Side-chain edits to an antibody Fv against a DUF1330 protein

The target is a DUF1330 domain-containing protein from Pseudomonadota: MTAYLIVYRETPVTDPEAIAEYSRRNQENAPASQAQFSVVPRVVYGKAEGLEGPTPDGVVMLEFPTVEAARGWYESEAYQQAIPFRLKAAKWRVVLVEGLG

The starting Fv: VH: EVQLEQSGAELMKPGASVKISCKATGYDITKDFMEWIKQRPGHSLEWIGEILAKNGLKYYNEKVKGKVTFTADASSNTAYMQLSSLTSEDSAVYYCARNFDGYDYWGQGTTLTVSS VL: DIELTQSPATLSVTPGDSVSLSCRASQSVYKGLHWYQQKSHESPRLLIKYVTTLESGIPSRFSGSGSGTDFTLSINSVETEDFGVYFCQQGFGPPYTFGGGTKLDIK

A model of the two together, with the target as the first chain:
């Protein structure tokens, strides 16, 4: 079952150095993450419009072949090491959701 | 070989300030977070905060905001923690630790005693 | 703040026994949970990082398990050098926090 990890940045970035370090670490890890978890970025801060409720400051959507792959990526040591920088930089909502196929 | 060597024990009066040093050998302190941890007798470990000097990042536990200041000196490979307005509640052992996938190297600890 | 509750507070065992130490988080820390050993008059020592990964130089009788909110440190066949206090610590989100510790006493 395809799975999606949808990341909502709920506030503007308040710590640009923290978000830069988070981005740097993700960029370094991207080849390994793609090889191990088959992650496919589908949305990376594309222009967003809040149709109901507040407009998030940004949205990322990552596709995985399974829920297990998505959870594995999120819980990986490399990503867990990066998370504190993201949390220092803004407020977030992150959802893991099962897809149709 | 990574080692963290802290400055010696301190006996201080209430209201004073103290600066604890943490000198690293075997790695560049500016490239990894340096963590600062407090341990009072009979209490658990308490995170004070951290510094990543390369990026100018400093984060403090809200409970110590305004009391603690972190600095680092790249030329001496030494991190510093300054505590101000000392009270008896600041009496503890203070550790520095490197954060590289967990706190993998710790200093030997610095005992601070604040007595009236 | 994410609270970590360790149990039991003290555990007395005979060398050769196998034991399990519990750490419970007040909210999910996913895999951002680490274990330390502190012997009397010493600095803490990292044992296990990210729930299950054994730190280099740590004996294989130590292992970790769990996820989310419930975590366990296991010691197979406790040895006399295992005396001390064991702390869990979450590194998922600031402020980082430690559990209250479990004291392992050997009878």
């Amino acid at each position: 079952m395809t799975a999606y990890l949808i990341v909502y940045r709920e506030t503007p970035v308040t710590d640009p150095e923290a978000i830069a370090e988070y981005s740097r670490r993700n960029q370094e890890n991207a080849p390994a993450s793609q090889a191990q978890f088959s992650v496919v970025p589908r949305v990376v801060y594309g222009k967003a419009e809040g149709l109901e409720g507040p407009t998030p400051d940004g949205v990322v959507m990552l596709e995985f072949p399974t829920v297990e792959a998505a959870r594995g990526w999120y819980e990986s040591e490399a990503y867990q090491q990066a998370i504190p920088f993201r949390l220092k930089a803004a407020k977030w909502r992150v959802v893991l959701v099962e897809g149709l196929g | 070989e990574v080692q963290l060597e802290q400055s010696g024990a301190e006996l201080m009066k209430p209201g004073a300030s103290v600066k604890i040093s943490c000198k690293a050998t075997g790695y560049d302190i500016t490239k990894d977070f340096m963590e600062w941890i407090k341990q009072r007798p009979g209490h658990s470990l308490e995170w004070i905060g951290e510094i990543l000097a390369k990026n100018g990042l400093k984060y403090y536990n809200e409970k110590v905001k305004g009391k603690v200041t972190f600095t680092a000196d790249a030329s001496s490979n030494t991190a510093y923690m300054q505590l101000s307005s000392l009270t008896s509640e600041d009496s503890a052992v203070y550790y520095c630790a490197r954060n590289f996938d967990g706190y993998d190297y710790w200093g030997q600890g610095t005992t601070l005693t604040v007595s009236s | 703040d994410i609270e970590l509750t360790q149990s039991p507070a003290t555990l007395s065992v005979t060398p050769g026994d196998s034991v399990s130490l519990s750490c419970r988080a007040s909210q999910s820390v996913y895999k951002g949970l680490h274990w330390y050993q502190q012997k009397s008059h010493e600095s803490p020592r990292l044992l296990i990082k990210y729930v299950t990964t054994l730190e280099s130089g740590i004996p294989s009788r130590f292992s970790g398990s769990g996820s989310g909110t419930d975590f366990t440190l296991s010691i197979n066949s406790v040895e006399t050098e295992d005396f001390g206090v064991y702390f869990c610590q979450q590194g998922f989100g600031p402020p980082y926090t430690f559990g209250g510790g479990t004291k392992l006493d050997i009878k």

The site is mostly helical. One stretch presents Y74, the polar E75, E77, Q80 and Q81, and a hydrophobic patch of I83, P84, F85 and L87, followed by K88. Another presents the acidic D15, E17 and E21, followed by R24 and R25.

Binder residues carry a VH or VL label, and unlabelled residues belong to the target. Numbering is sequential along each chain. All structures and outcomes here are computed predictions, with no binding measurements behind them. Each variant is made from, and compared with, the best design so far, called the parent.

1. VL Y30M replaces a CDR-L1 tyrosine that rests against Y74. The modelled interface deteriorates. The variant has no reliable pose from which to read contacts, but flexible methionine may support Y74 less well than the ring does.

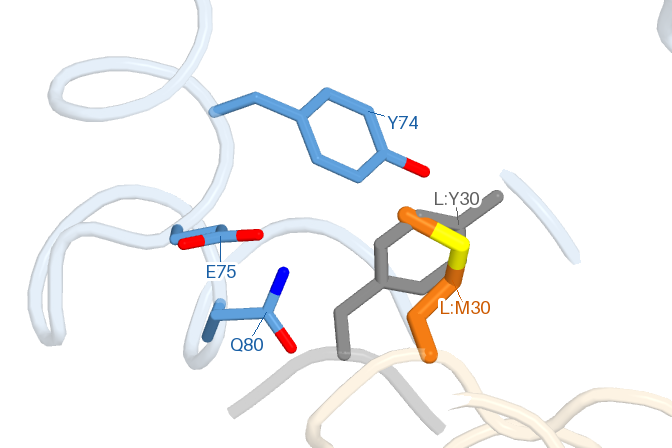
VL Y30M, with the old side chain in gray, the new one in orange and target residues Y74, E75 and Q80 in blue. Each close-up shows one of several predicted models, with close polar atoms joined by dashes; some don't hold up in repeat predictions, and the text doesn't count them.

2. VL T53S trims a CDR-L2 threonine that hydrogen-bonds to E77, and VL Y96R replaces a CDR-L3 ring lying on P84. The modelled interface deteriorates sharply, and the Fv's placement becomes uncertain. Putting a charge against nonpolar proline is a plausible cost, though the two edits cannot be separated.

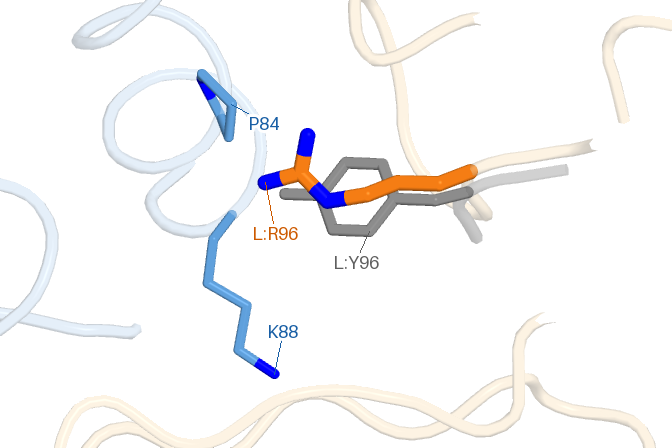
VL Y96R beside P84 and K88.

3. VH F33W enlarges the CDR-H1 ring on F85, VH L57I reshapes the CDR-H2 contact with E17, and VL F92M replaces the CDR-L3 ring on I83 and L87. A large deterioration follows, with no dependable pose. All three stay hydrophobic, which suggests that shape matters at one or more of these positions.

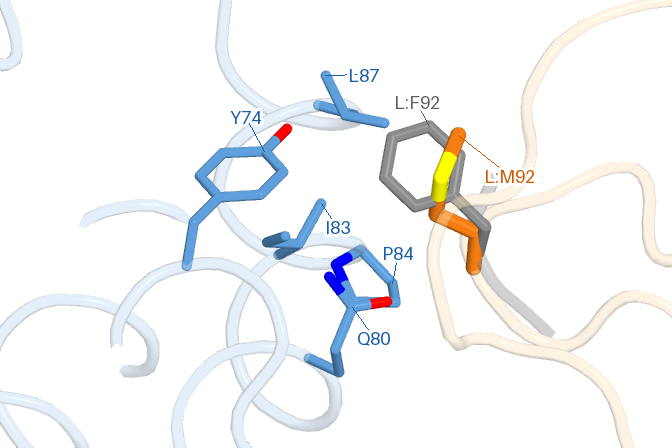
VL F92M, overlaid on the parent's pose, near Y74, I83 and L87.

4. VL T53Y puts a phenol in place of the small hydrogen-bond partner of E77. The modelled interface deteriorates severely, and no clear docking emerges. Tyrosine keeps a hydroxyl but probably holds it too far out to make the same bond.

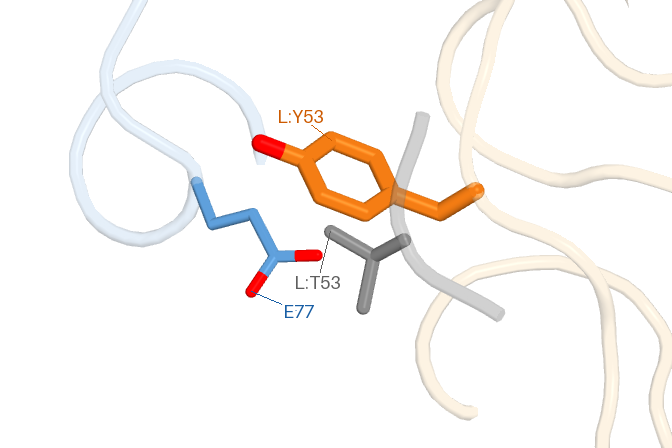
VL T53Y beside E77.

5. VH K54R changes a CDR-H2 lysine with no consistent target contact, while VL Y30V shrinks the residue on Y74. The modelled interface improves greatly, and both edits enter the parent. VH R54 forms a salt bridge with E21, despite lying near the positive R24, and VL V30 touches Y74 and Q80. Elsewhere, VL P94 gains contact with P84, and VH D101 comes close to the similarly charged E77. Arginine's reach and valine's compact fit may both contribute.

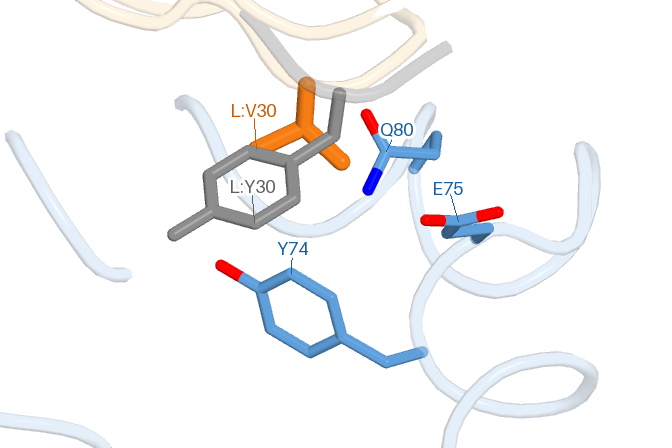
VL Y30V among Y74, E75 and Q80.

6. VL Y50T removes a CDR-L2 ring spanning E77, Q80 and Q81, VL T53K replaces the hydroxyl bonded to E77, and VL G91A adds a methyl where CDR-L3 grazes P84. The result is a steep deterioration, with the pose unresolved. Any attraction between lysine and E77 seems insufficient to offset lost packing or added crowding.

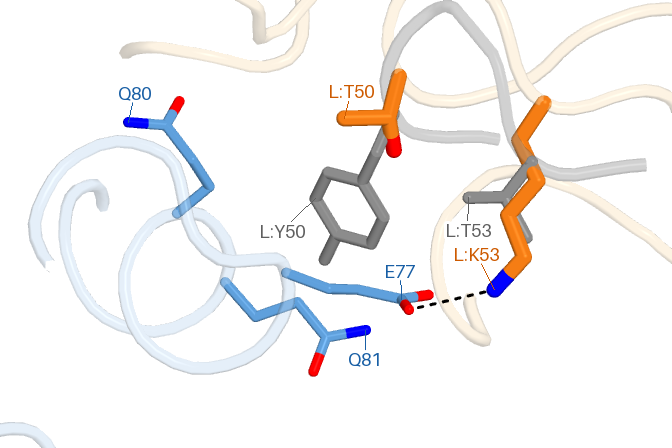
VL Y50T and VL T53K facing E77, Q80 and Q81.

7. VH E50P replaces the CDR-H2 salt-bridge partner of K88, VH L57M alters the contact with E17, and VL G91Y adds a ring near P84. The modelled interface deteriorates heavily and yields no trustworthy contacts. Proline could distort the backbone, or tyrosine could lack room where glycine fits.

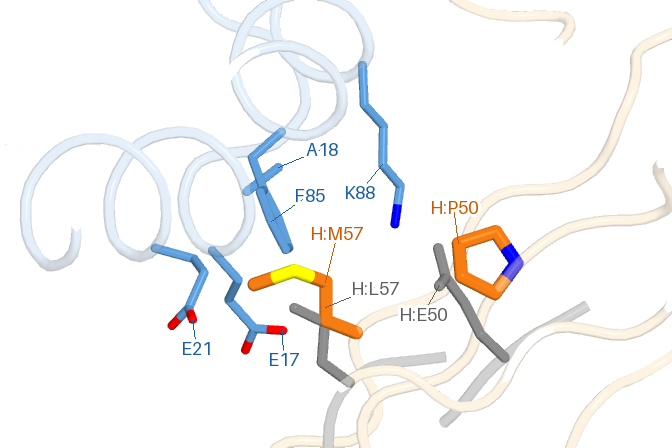
VH L57M and VH E50P with E17, E21, F85 and K88.

8. VL F92R exchanges the ring on I83 and L87 for a long, charged side chain. The modelled interface deteriorates sharply. The arginine hydrogen-bonds to Y74 but gives up both hydrophobic contacts, while VL V30 and VL K31 lose Q80 and VL P94 loses P84. In this parent, the new bond apparently cannot repay the lost packing.

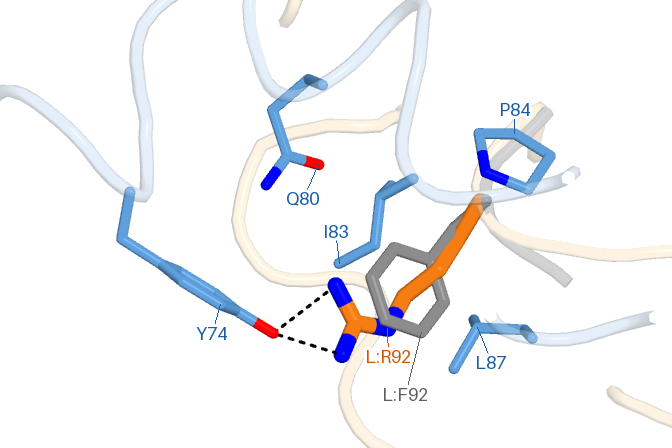
VL F92R near Y74, I83 and L87.

9. VL Y50F removes the hydroxyl from the ring over E77, Q80 and Q81, VL T53F replaces the hydrogen-bond donor to E77, and VL G91Y enlarges the residue skimming P84. Together they bring a large deterioration and an uncertain pose. Lost polar groups and added bulk are both possible causes.

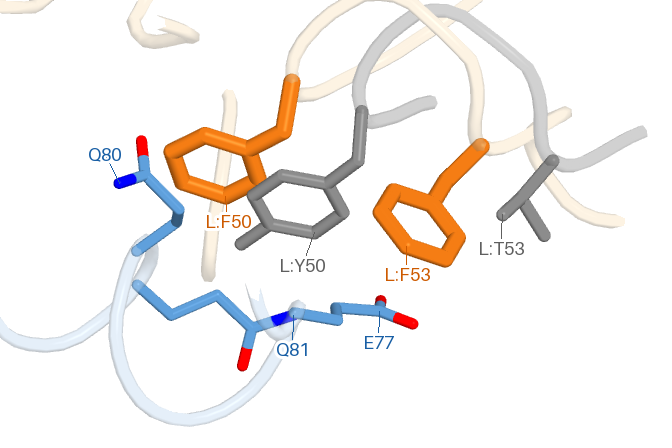
VL Y50F and VL T53F beside E77, Q80 and Q81.

10. VL G32A alters a CDR-L1 glycine whose backbone hydrogen-bonds to Q80. With it, VL Y50D replaces the ring over E77, Q80 and Q81, and VL Y96A truncates a tyrosine that touches P84 and hydrogen-bonds to K88. The modelled interface deteriorates greatly, leaving no settled placement. Removing two rings while bringing an acid toward E77 is probably costly.

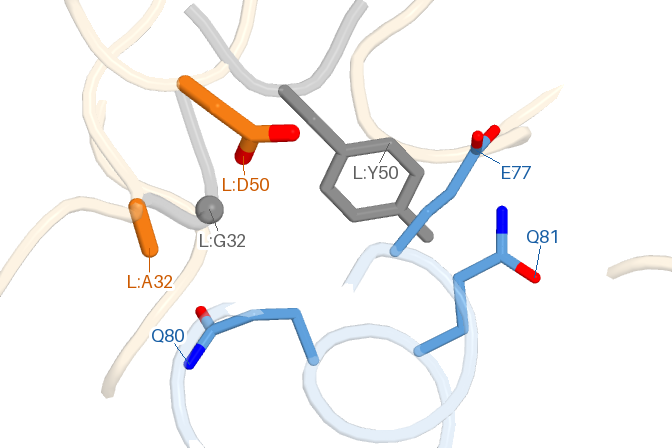
VL Y50D and VL G32A with E77, Q80 and Q81.

11. VH L52F enlarges a CDR-H2 residue that just brushes E21, and VL Y50L puts leucine over E77, Q80 and Q81. The modelled interface deteriorates by a wide margin. VH F52 packs against E21 and F85, the VH K31 backbone bonds to R25, VH L57 reaches A18, and VH F100 meets Q81. However, VL L50 misses Q81, VL V30 and VL K31 lose Q80, and VL T53 loses its bond to E77. The VL losses appear to outweigh the VH gains.

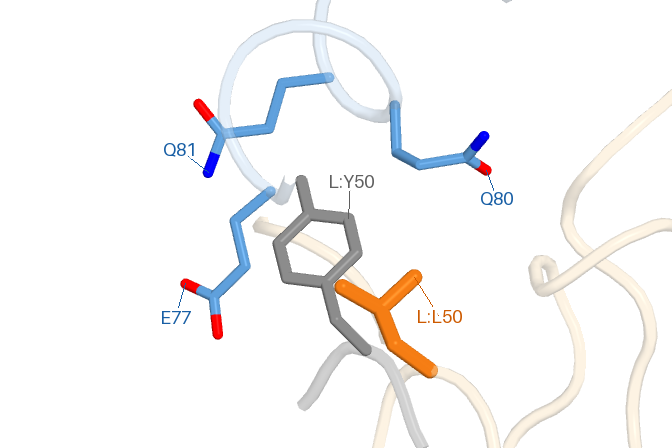
VL Y50L facing E77, Q80 and Q81.

12. VH F33Y adds a hydroxyl to the ring on F85, and VL F92V shortens the side chain on I83 and L87. A severe deterioration results, without a credible pose. The hydroxyl may be awkward to bury, or valine may fall short of the hydrophobic patch.

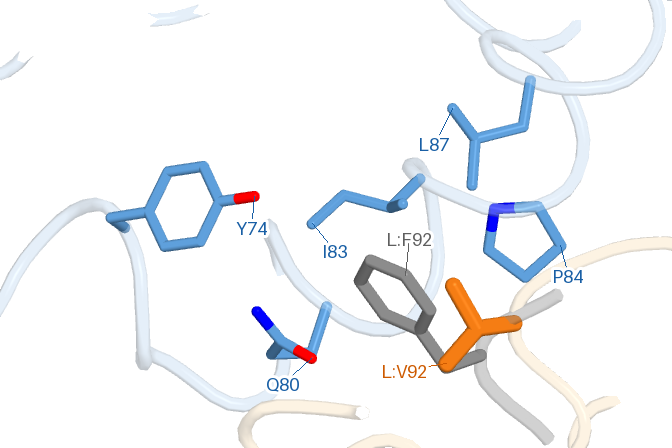
VL F92V near I83, P84 and L87.

13. VL P94F replaces a CDR-L3 proline touching P84 and K88. The modelled interface improves, and this variant becomes the parent. Phenylalanine keeps both contacts and adds F85, which VH Y59 now also touches. The salt bridge from VH E50 to K88 disappears, so fuller coverage of the hydrophobic patch seems worth more here than that charge pair.

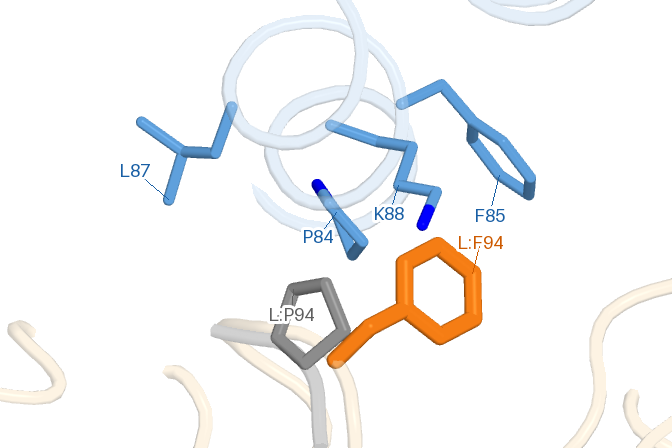
VL P94F with P84, F85, L87 and K88.

14. VL V30L lengthens the side chain on Y74 and Q80 by one carbon. The modelled interface deteriorates steeply. Leucine retains only Y74, while VL K31 loses Q80 and VL Y50 loses Q81. Moving the branch point outward may push the neighbouring loops off the helix.

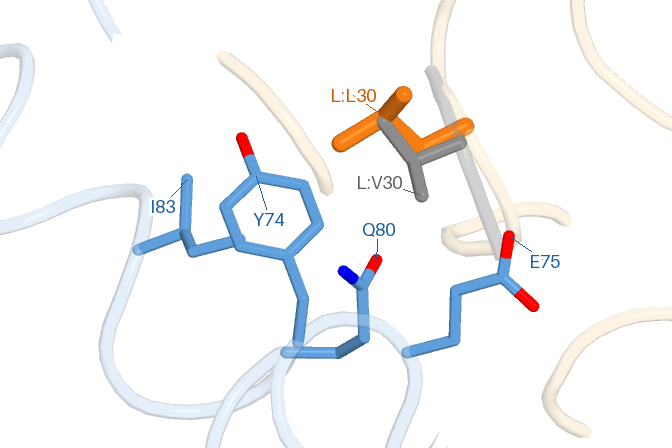
VL V30L among Y74, E75, Q80 and I83.

15. In CDR-H3, VH D101Y replaces the acid near E77, and VH Y103F changes a residue with no persistent target contact. VL F92R accompanies them, replacing the ring on I83 and L87. The modelled interface improves, and all three edits are carried forward. VH Y101 lies against E77 and Q81, and VL R92 now bonds to Y74 while keeping I83 and L87. VH R54 gains packing with R24 and VL V30 with E75, although VL K31 loses Q80. Relief of charge repulsion is a likely contributor, but no edit is isolated. The contrast with variant 8 suggests that the arginine's fit depends on its surroundings, which now also include VL F94.

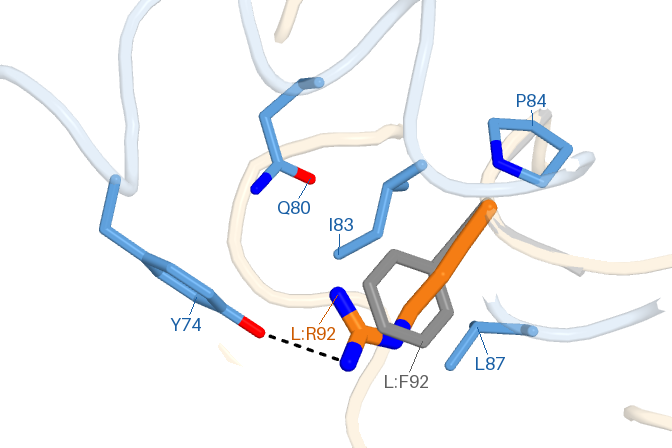
VL F92R with Y74, Q80, I83 and L87.

16. VL V30T swaps a methyl for a hydroxyl in the residue touching Y74, E75 and Q80. The modelled interface is essentially unchanged, and the parent stays. Threonine keeps only Y74, and VH Y59 loses its hydrogen bond to the A18 backbone. These losses do not explain the even result, but threonine's valine-like shape may be what counts.

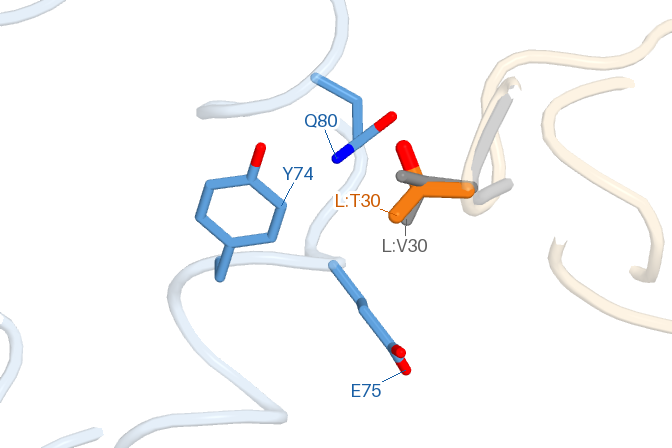
VL V30T beside Y74, E75 and Q80.

17. VH Y101N replaces the ring on E77 and Q81, VL V29I enlarges a CDR-L1 residue grazing Q80, and VL F94Q replaces the ring on P84, F85 and K88. The modelled interface deteriorates. Both amides make only glancing contact, and VL I29 has no stable partner. VL V30 also loses Q80, VL R92 loses I83, and VH Y59 loses its bond to A18. Reduced aromatic packing is the likeliest explanation.

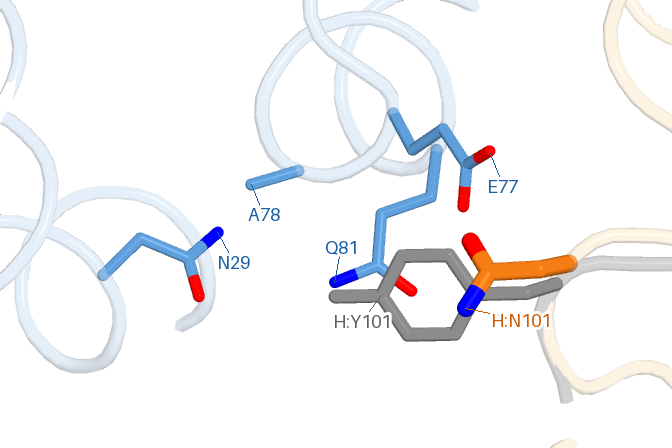
VH Y101N near N29, E77, A78 and Q81.

18. VH L57K puts a positive charge at the contact with E17, VL K31R alters the CDR-L1 residue on E75, and VL Y96F removes the hydroxyl from the ring on P84. Overall, the modelled interface deteriorates. VH K57 forms salt bridges with D15 and E17 and the VL residues keep their partners, but VH Y59 loses its bond to A18. Variant 16 tolerates that same loss, so the contacts leave this result largely unexplained.

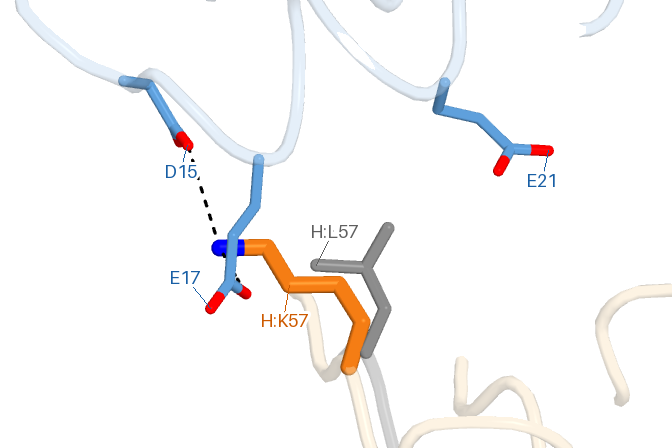
VH L57K facing D15, E17 and E21.

Variant 15 is the best design overall, with a confidently predicted interface that is greatly improved over the start. It carries VH K54R, VH D101Y, VH Y103F, VL Y30V, VL F92R and VL P94F.

Its sequence: VH: EVQLEQSGAELMKPGASVKISCKATGYDITKDFMEWIKQRPGHSLEWIGEILARNGLKYYNEKVKGKVTFTADASSNTAYMQLSSLTSEDSAVYYCARNFYGFDYWGQGTTLTVSS VL: DIELTQSPATLSVTPGDSVSLSCRASQSVVKGLHWYQQKSHESPRLLIKYVTTLESGIPSRFSGSGSGTDFTLSINSVETEDFGVYFCQQGRGFPYTFGGGTKLDIK

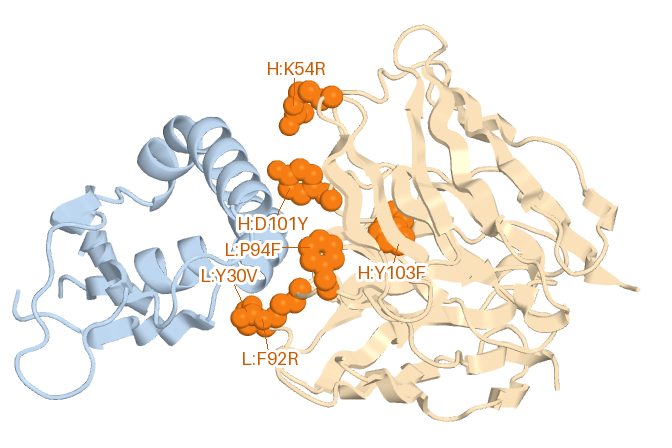
The whole final complex, with the target in pale blue, the binder in pale orange and side chains that differ from the start as orange spheres.

Against this target, the predictions favor aromatic cover of two surfaces. VL F94, VL Y96, VH F33 and VH Y59 gather around P84, F85 and K88, while VL Y50 and VH Y101 cover E77, Q80 and Q81. Of these, only VL F94 shows its benefit as a single edit. Beside the rings, the models prefer short, beta-branched residues: valine or threonine at VL 30 against Y74, and threonine at VL 53 for the hydrogen bond to E77. Arginine fits at VH 54, opposite E21, and at VL 92 when it also preserves packing with I83 and L87, though both succeed alongside other edits.

The predictions argue against leucine or methionine at VL 30 and a ring at VL 53. With less certainty, because the edits come in groups, they also disfavor replacing VL Y50, VL Y96 or VH F33, enlarging VL G91, and placing an acid near E77. They favor preserving the VL contacts from Y74 to L87, and extra salt bridges or contacts elsewhere do not guarantee a better modelled interface.